Engineer: The target is a peptidase M23 domain-containing protein: MIFQKPFIELNSIPDYTHPGGFAYQRKNHIHEGVDLYCKNKEPVFTMLSGKVVNIIKDFTGPGCGTPWWNKTSAIVIEDVFGVWVYGEILVGNWINIGDTVPAGTCIGRVEQVLKKNKGRPMSMLHVERYTKGTTNSIGLWQLNTSRPENLLDPTPLLRRIINE

The starting minibinder is: MSAAEKLREIIEEWIDIARSSGRKEINAVLPKEASELTKREIEEIFREVFERNGVKMEISEEGFPNRVKAVFKNGRLIFITENMKGRKFRKR

Co-folded model of the target and the binder:
């Protein structure tokens, strides 16, 4: 199987002890995926070959609709072992649901969620991993609830991807 | 916006992505609107936009369908457009 980094300058994967790590207990939710910190507008590439099964046009966090918040999108791509959600991006307008895409296909650019600098890094690619057949992000993993059955920890696979 | 105009904008974006990504090779897929154009029209649009941007173009008659590849060779950016087999195009 051929893996590709989603962007070149990806050298470390946050774990559960960091707010960007999977299953980190945030103030209002449990972190549903992994945040891969990068510059705003970083081009994003598919990590595995797959089929585009969904494009989520309103993939925004709890600040949606405020003047400080950019609307972002997500793309959902099913591969032979599971499903990736690539979130916090502007999906390229050349991408369509049903497309088959090889690994290393350009799918868009990171879209910074906050319009104004709050004194911390604000740009990331948000990725989630799911079991095959999943077509949508869960959106929110509520505090004090068990992990949804179809939600997987992306961290082991991401560590494999950055070492290839 | 016409299919041709959309394709021109997309190729401009792909060139910018290729130049900013740090990758030696990228893949892209043609938009669905390309099915509204003939193969000749698509190739002329690629050639037009690539010449305008100083990008070398190579067309393969044996390539895979619906894929565009960009590579760096000898410090120059080169886009290789495959022969687009398997993608529906307007016949004439």

Where do they meet?

Analyst: The binder's first helix lies across the target's Pro43, Phe45, Trp94 and Arg109, and its first strand pairs with the target's backbone at Gly104 and Cys106. All structures and binding changes here are computed, not measured. Each round is compared with the template, the best design so far.

Engineer: First come E13D, I17M and G22W. Binder Glu13 touches target Trp94 and Arg109, Ile17 sits against Pro43, Trp94 and Cys106, and Gly22 grazes Ile8. Would these swaps hurt the predicted grip?

Analyst: Yes, severely. Asp13 keeps a salt bridge to Arg109 but leaves Trp94, perhaps being too short. Met17 adds Arg109, Trp22 finds no lasting partner, and binder Asn27 loses contacts.

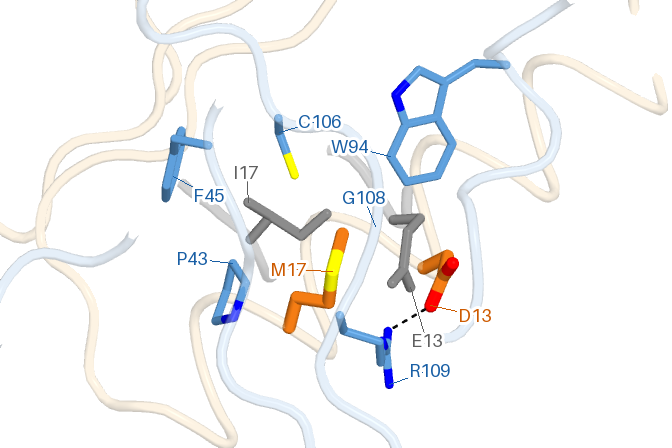
I17M and E13D near target Pro43, Phe45, Trp94 and Arg109, with old side chains gray, new ones orange and target residues blue. Here and below, any dashes link polar atoms that lie close in one sampled model; the discussion ignores those that don't recur across predictions.

Engineer: Should W14M, I17E and N27T be considered a predicted gain? Binder Trp14 joins Ile17 on target Trp94, while Asn27 runs along Pro102 to Cys106.

Analyst: No, a large loss, and no reliable pose emerges. Putting glutamate's charge into a hydrophobic patch is one plausible cause.

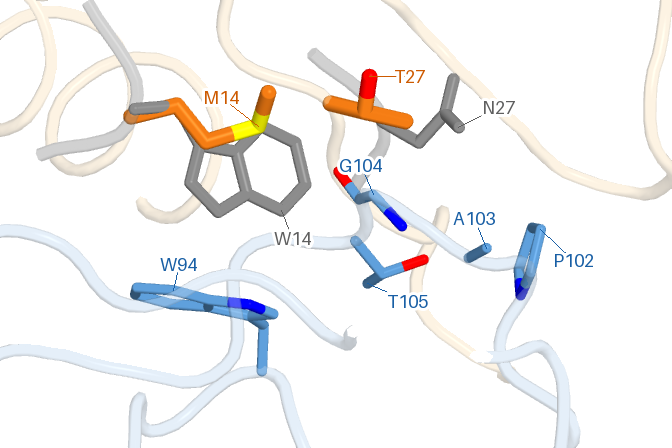
N27T and W14M with target Trp94 and Pro102 to Thr105.

Engineer: Do D16E and P31L cost any predicted binding? Binder Asp16 forms a salt bridge with target Arg109, and loop residue Pro31 rests on Trp94.

Analyst: Yes, a great deal. Leu31 still meets Trp94, but Glu16 only brushes Arg109. The bridge may need aspartate's length, or the loop proline's rigidity.

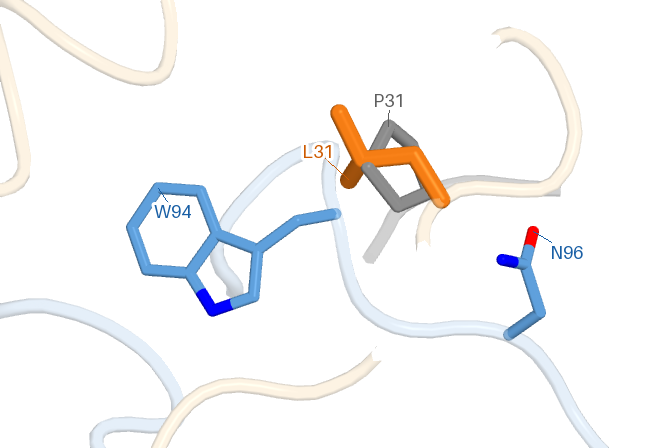
P31L beside target Trp94 and Asn96.

Engineer: Next are E13V, S20W and S21N. Binder Glu13 pairs with target Arg109, Ser20 skims Lys39, Pro43 and Arg109, and Ser21 contacts Pro43 and Phe45. Does predicted binding go down?

Analyst: Yes, steeply. Trp20 reaches Lys41, Glu42 and Pro43, but Val13 cannot form the bridge, Asn21 sits loosely, and binder Arg23 loses its hydrogen bonds to target Gln4 and Lys5. Extra bulk may displace the helix end.

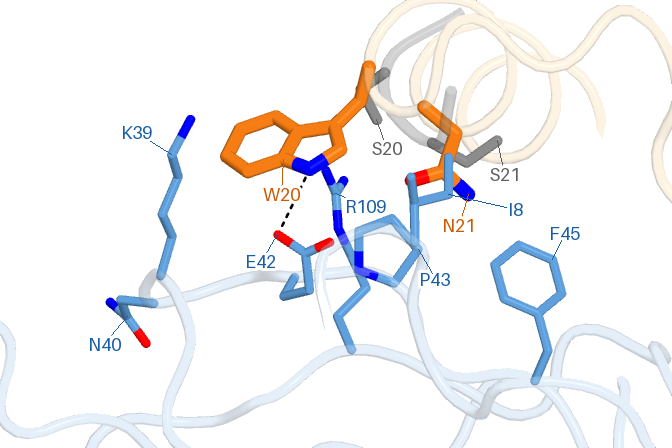
S20W and S21N near target Glu42, Pro43 and Phe45.

Engineer: E13R, D16Q and P31M replace both binder acids facing target Arg109 and the proline on Trp94. Is the target predicted to be bound less tightly?

Analyst: Yes, far less, with no dependable pose. Removing both negative charges and adding a positive one probably disfavors Arg109.

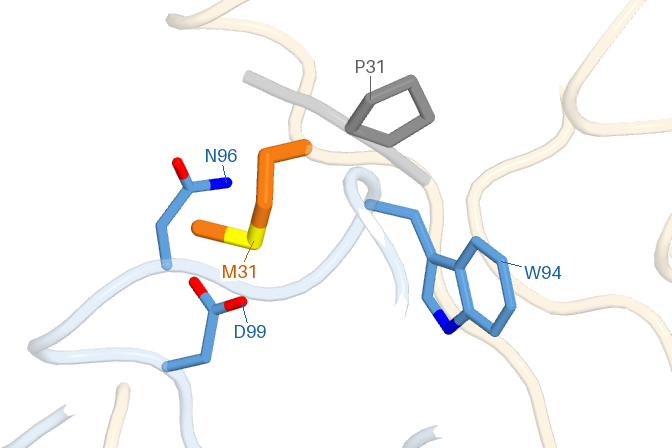
P31M overlaid on the template's pose, near target Trp94, Asn96 and Asp99.

Engineer: Would E82P and R92D weaken the modelled grip? Neither binder Glu82, in the fourth strand, nor terminal Arg92 has a lasting target contact.

Analyst: No, they improve it, and this becomes the template. Both positions stay off the target, while binder Val29 gains contact with target Thr105. The contacts don't reveal how the swaps help.

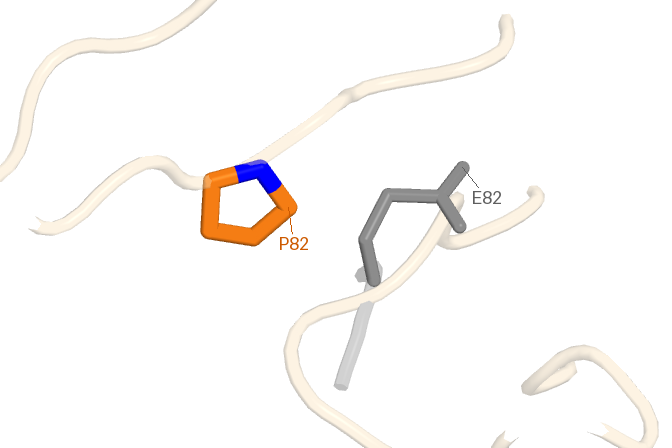
E82P, with the old binder overlaid on the new pose and no target residue close enough to draw.

Engineer: Do D16H and L30K count as a predicted gain? Binder Asp16 bridges to target Arg109, and loop residue Leu30 grazes Trp94.

Analyst: No, a heavy loss. His16 offers only a hydrogen bond, Lys30 leaves the target, and binder Ser21, Arg23 and Asn27 shed contacts. Losing the charge pair may contribute.

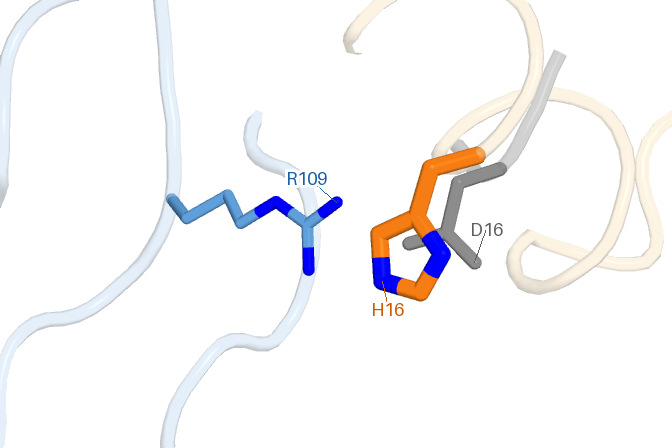
D16H facing target Arg109.

Engineer: Is there a predicted cost to L30A and P31S, in the binder loop against target Trp94?

Analyst: Yes, a large one. Ala30 and Ser31 hardly reach Trp94, and binder Val29 leaves target Thr105. The loop probably loses both stiffness and nonpolar surface.

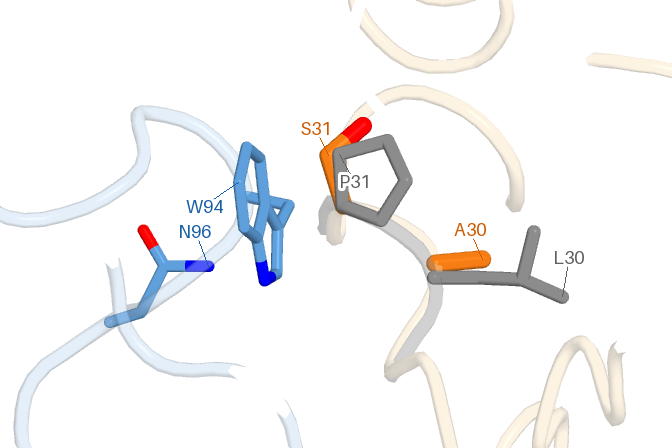
P31S and L30A near target Trp94 and Asn96.

Engineer: Binder Ala28 in the first strand, Glu36 in the second helix and Thr81 in the fourth strand make no sustained target contact. Does modelled binding fall after A28L, E36K and T81L?

Analyst: No, it rises, so all three join the template. Only Leu28 reaches the target, brushing Thr105 and Cys106. Binder Arg67 gains target Pro102, though other contacts go, including binder Arg87's bridge to target Asp99. The binder may settle differently, but no single swap can be credited.

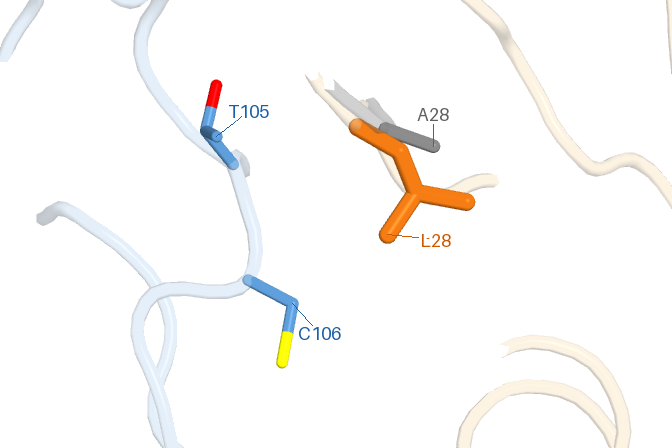
A28L beside target Thr105 and Cys106.

Engineer: Will I17T, S21E and R67D loosen predicted binding? Binder Ile17 now touches target Pro43, Phe45, Trp94 and Cys106, Ser21 touches Phe45, and Arg67, in the third strand, Pro102.

Analyst: Yes, greatly, and no trustworthy pose remains. These largely nonpolar partners probably make poor neighbors for a hydroxyl and two acids.

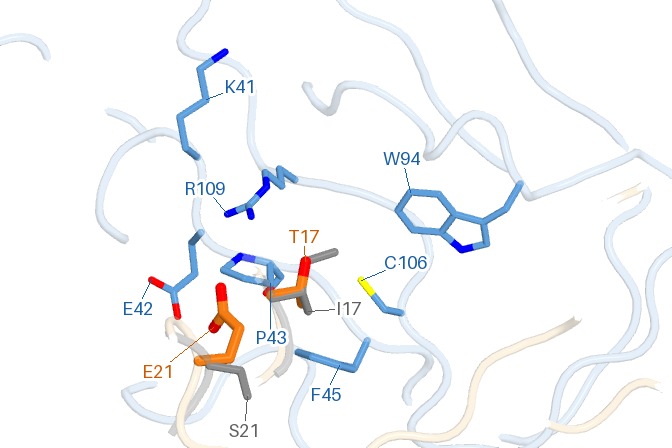
S21E and I17T overlaid on the template's pose, near target Pro43, Phe45 and Trp94.

Engineer: Would I10M, E13V and N27Q hurt the computed grip? Binder Ile10 lies on target Asn93 and Trp94, Glu13 on Trp94 and Arg109, and Asn27 along the paired strand.

Analyst: Yes, badly. Met10 loses Asn93 and Val13 loses Arg109. Gln27 hydrogen-bonds to Thr105 but gives up Pro102 and the backbone pairing with Gly104, so its extra length may disturb the strand.

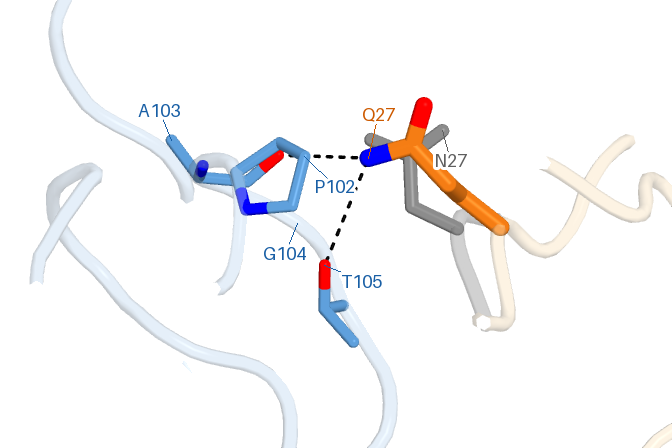
N27Q along target Pro102 to Thr105.

Engineer: Are I17Q and R90W a predicted gain? Binder Ile17 fills the hydrophobic patch, while Arg90, in the tail, has no steady partner.

Analyst: No, a large loss. Trp90 stays off the target, and Gln17 trades target Phe45 for Arg109. A polar amide probably suits the patch poorly.

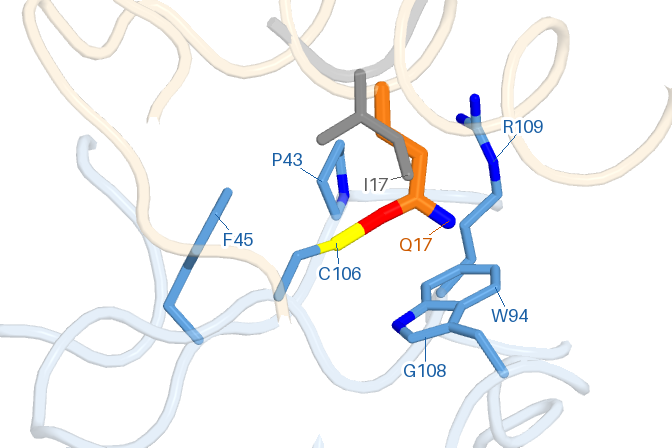
I17Q among target Pro43, Phe45, Trp94, Cys106 and Arg109.

Engineer: Do E13Q and I17V cost predicted binding? They alter the binder's Glu13 bridge to target Arg109 and Ile17 in the patch.

Analyst: No, it holds about level, and the template stays. Gln13 loses the bridge but keeps Trp94 and hydrogen-bonds to Asn93. Val17 retains Phe45 and Cys106, dropping Pro43 and Trp94. Keeping a branched, nonpolar shape may be enough there.

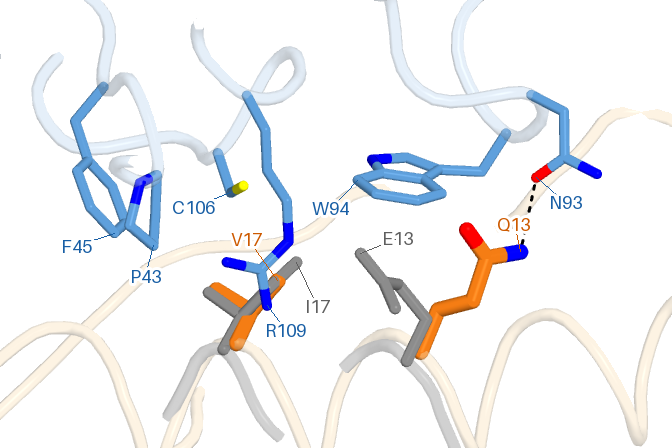
I17V and E13Q near target Phe45, Asn93, Trp94 and Cys106.

Engineer: Does predicted binding drop after E13L and I26A? Binder Glu13 meets target Trp94 and Arg109, and Ile26, in the first strand, meets Phe45.

Analyst: Yes, though not drastically. Leu13 keeps Trp94 but has no polar contact to replace the bridge. Ala26 still touches Phe45, presumably covering less of it.

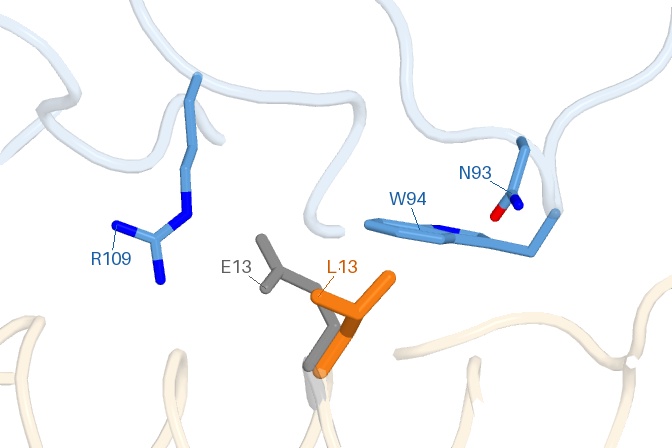
E13L near target Asn93, Trp94 and Arg109.

Engineer: Is a looser hold expected from I17L and G22L? Binder Ile17 sits in the patch, and loop residue Gly22 skims target Ile8.

Analyst: Yes, much looser. Leu22 reaches target Glu9, but Leu17 trades Phe45 for Arg109, and binder Lys6, Ser21 and Arg23 lose contacts. Leucine's branching may fit poorly, or the turn may need glycine.

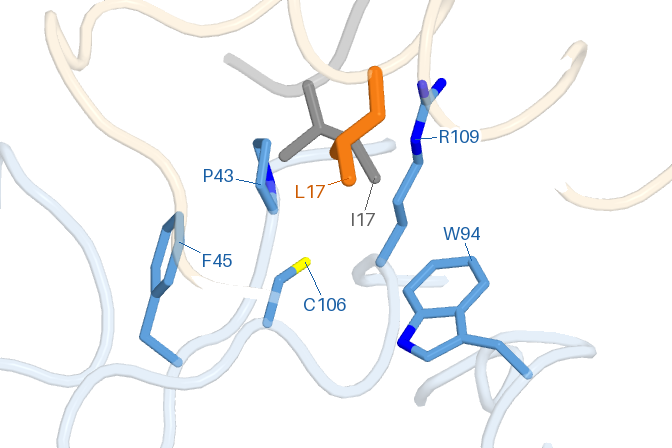
I17L among target Pro43, Phe45, Trp94, Cys106 and Arg109.

Engineer: Would K6R, E13K and S20Y weaken the predicted grip? Binder Lys6 rests on target Asn93, Glu13 pairs with Arg109, and Ser20 grazes Pro43 and Arg109.

Analyst: Yes, sharply. Tyr20 settles on Pro43 and Lys13 hydrogen-bonds to Asn93, but Arg6 hardly reaches Asn93. The bridge is gone, and lysine may repel Arg109.

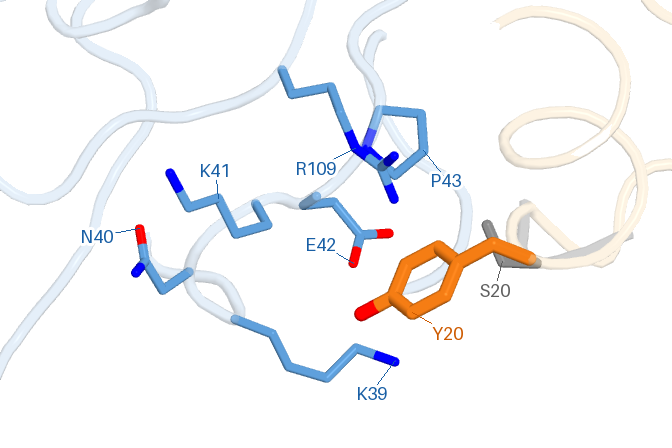
S20Y near target Lys39 to Pro43 and Arg109.

Engineer: Should V29L and R67F be considered a predicted gain? Binder Val29 lightly touches target Ile95, Asp99 and their neighbors, and Arg67 lies on Pro102.

Analyst: No, a large loss. Leu29 presses on Ile95 and Asp99, and Phe67 keeps Pro102, so the contacts don't explain it.

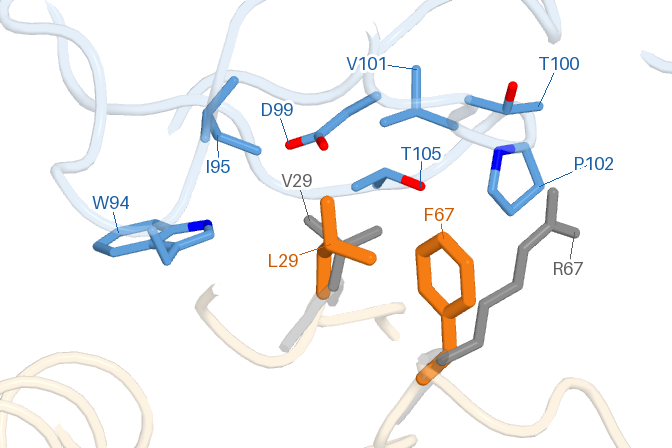
V29L and R67F near target Ile95, Asp99 and Pro102.

Engineer: Which design is best overall?

Analyst: The one carrying E82P, R92D, A28L, E36K and T81L, with far better predicted binding than the start and a confidently modelled interface: MSAAEKLREIIEEWIDIARSSGRKEINLVLPKEASKLTKREIEEIFREVFERNGVKMEISEEGFPNRVKAVFKNGRLIFILPNMKGRKFRKD

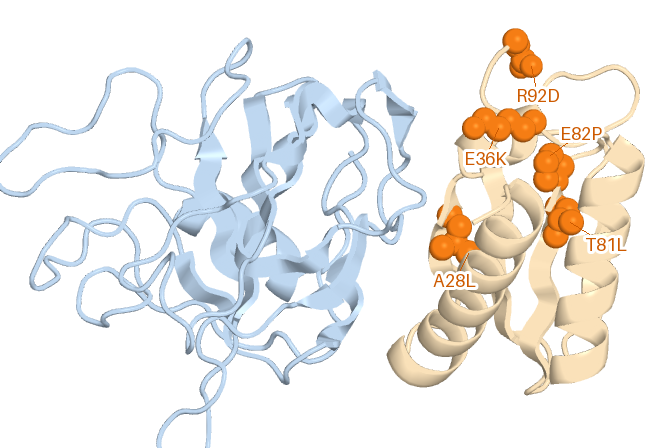
The final complex, target pale blue and binder pale orange, with side chains changed from the start as orange spheres.

Engineer: What does this target want from a binder?

Analyst: The predictions favor nonpolar cover for target Trp94, from binder Ile10, Trp14 and Pro31, and for Phe45, from Ile26 and Ile17, where valine also seems tolerated. They favor Asp16 facing target Arg109, glutamate or perhaps glutamine at binder position 13, Asn27 on the paired strand and Arg23 reaching target Gln4 and Lys5.

They disfavor polar residues at binder position 17, positive charge facing Arg109 and bulk at positions 20 to 22, though every swap came with others, so these are inferences. The predicted gains come from leaving the main contact residues intact and changing positions at or beyond the interface's edge.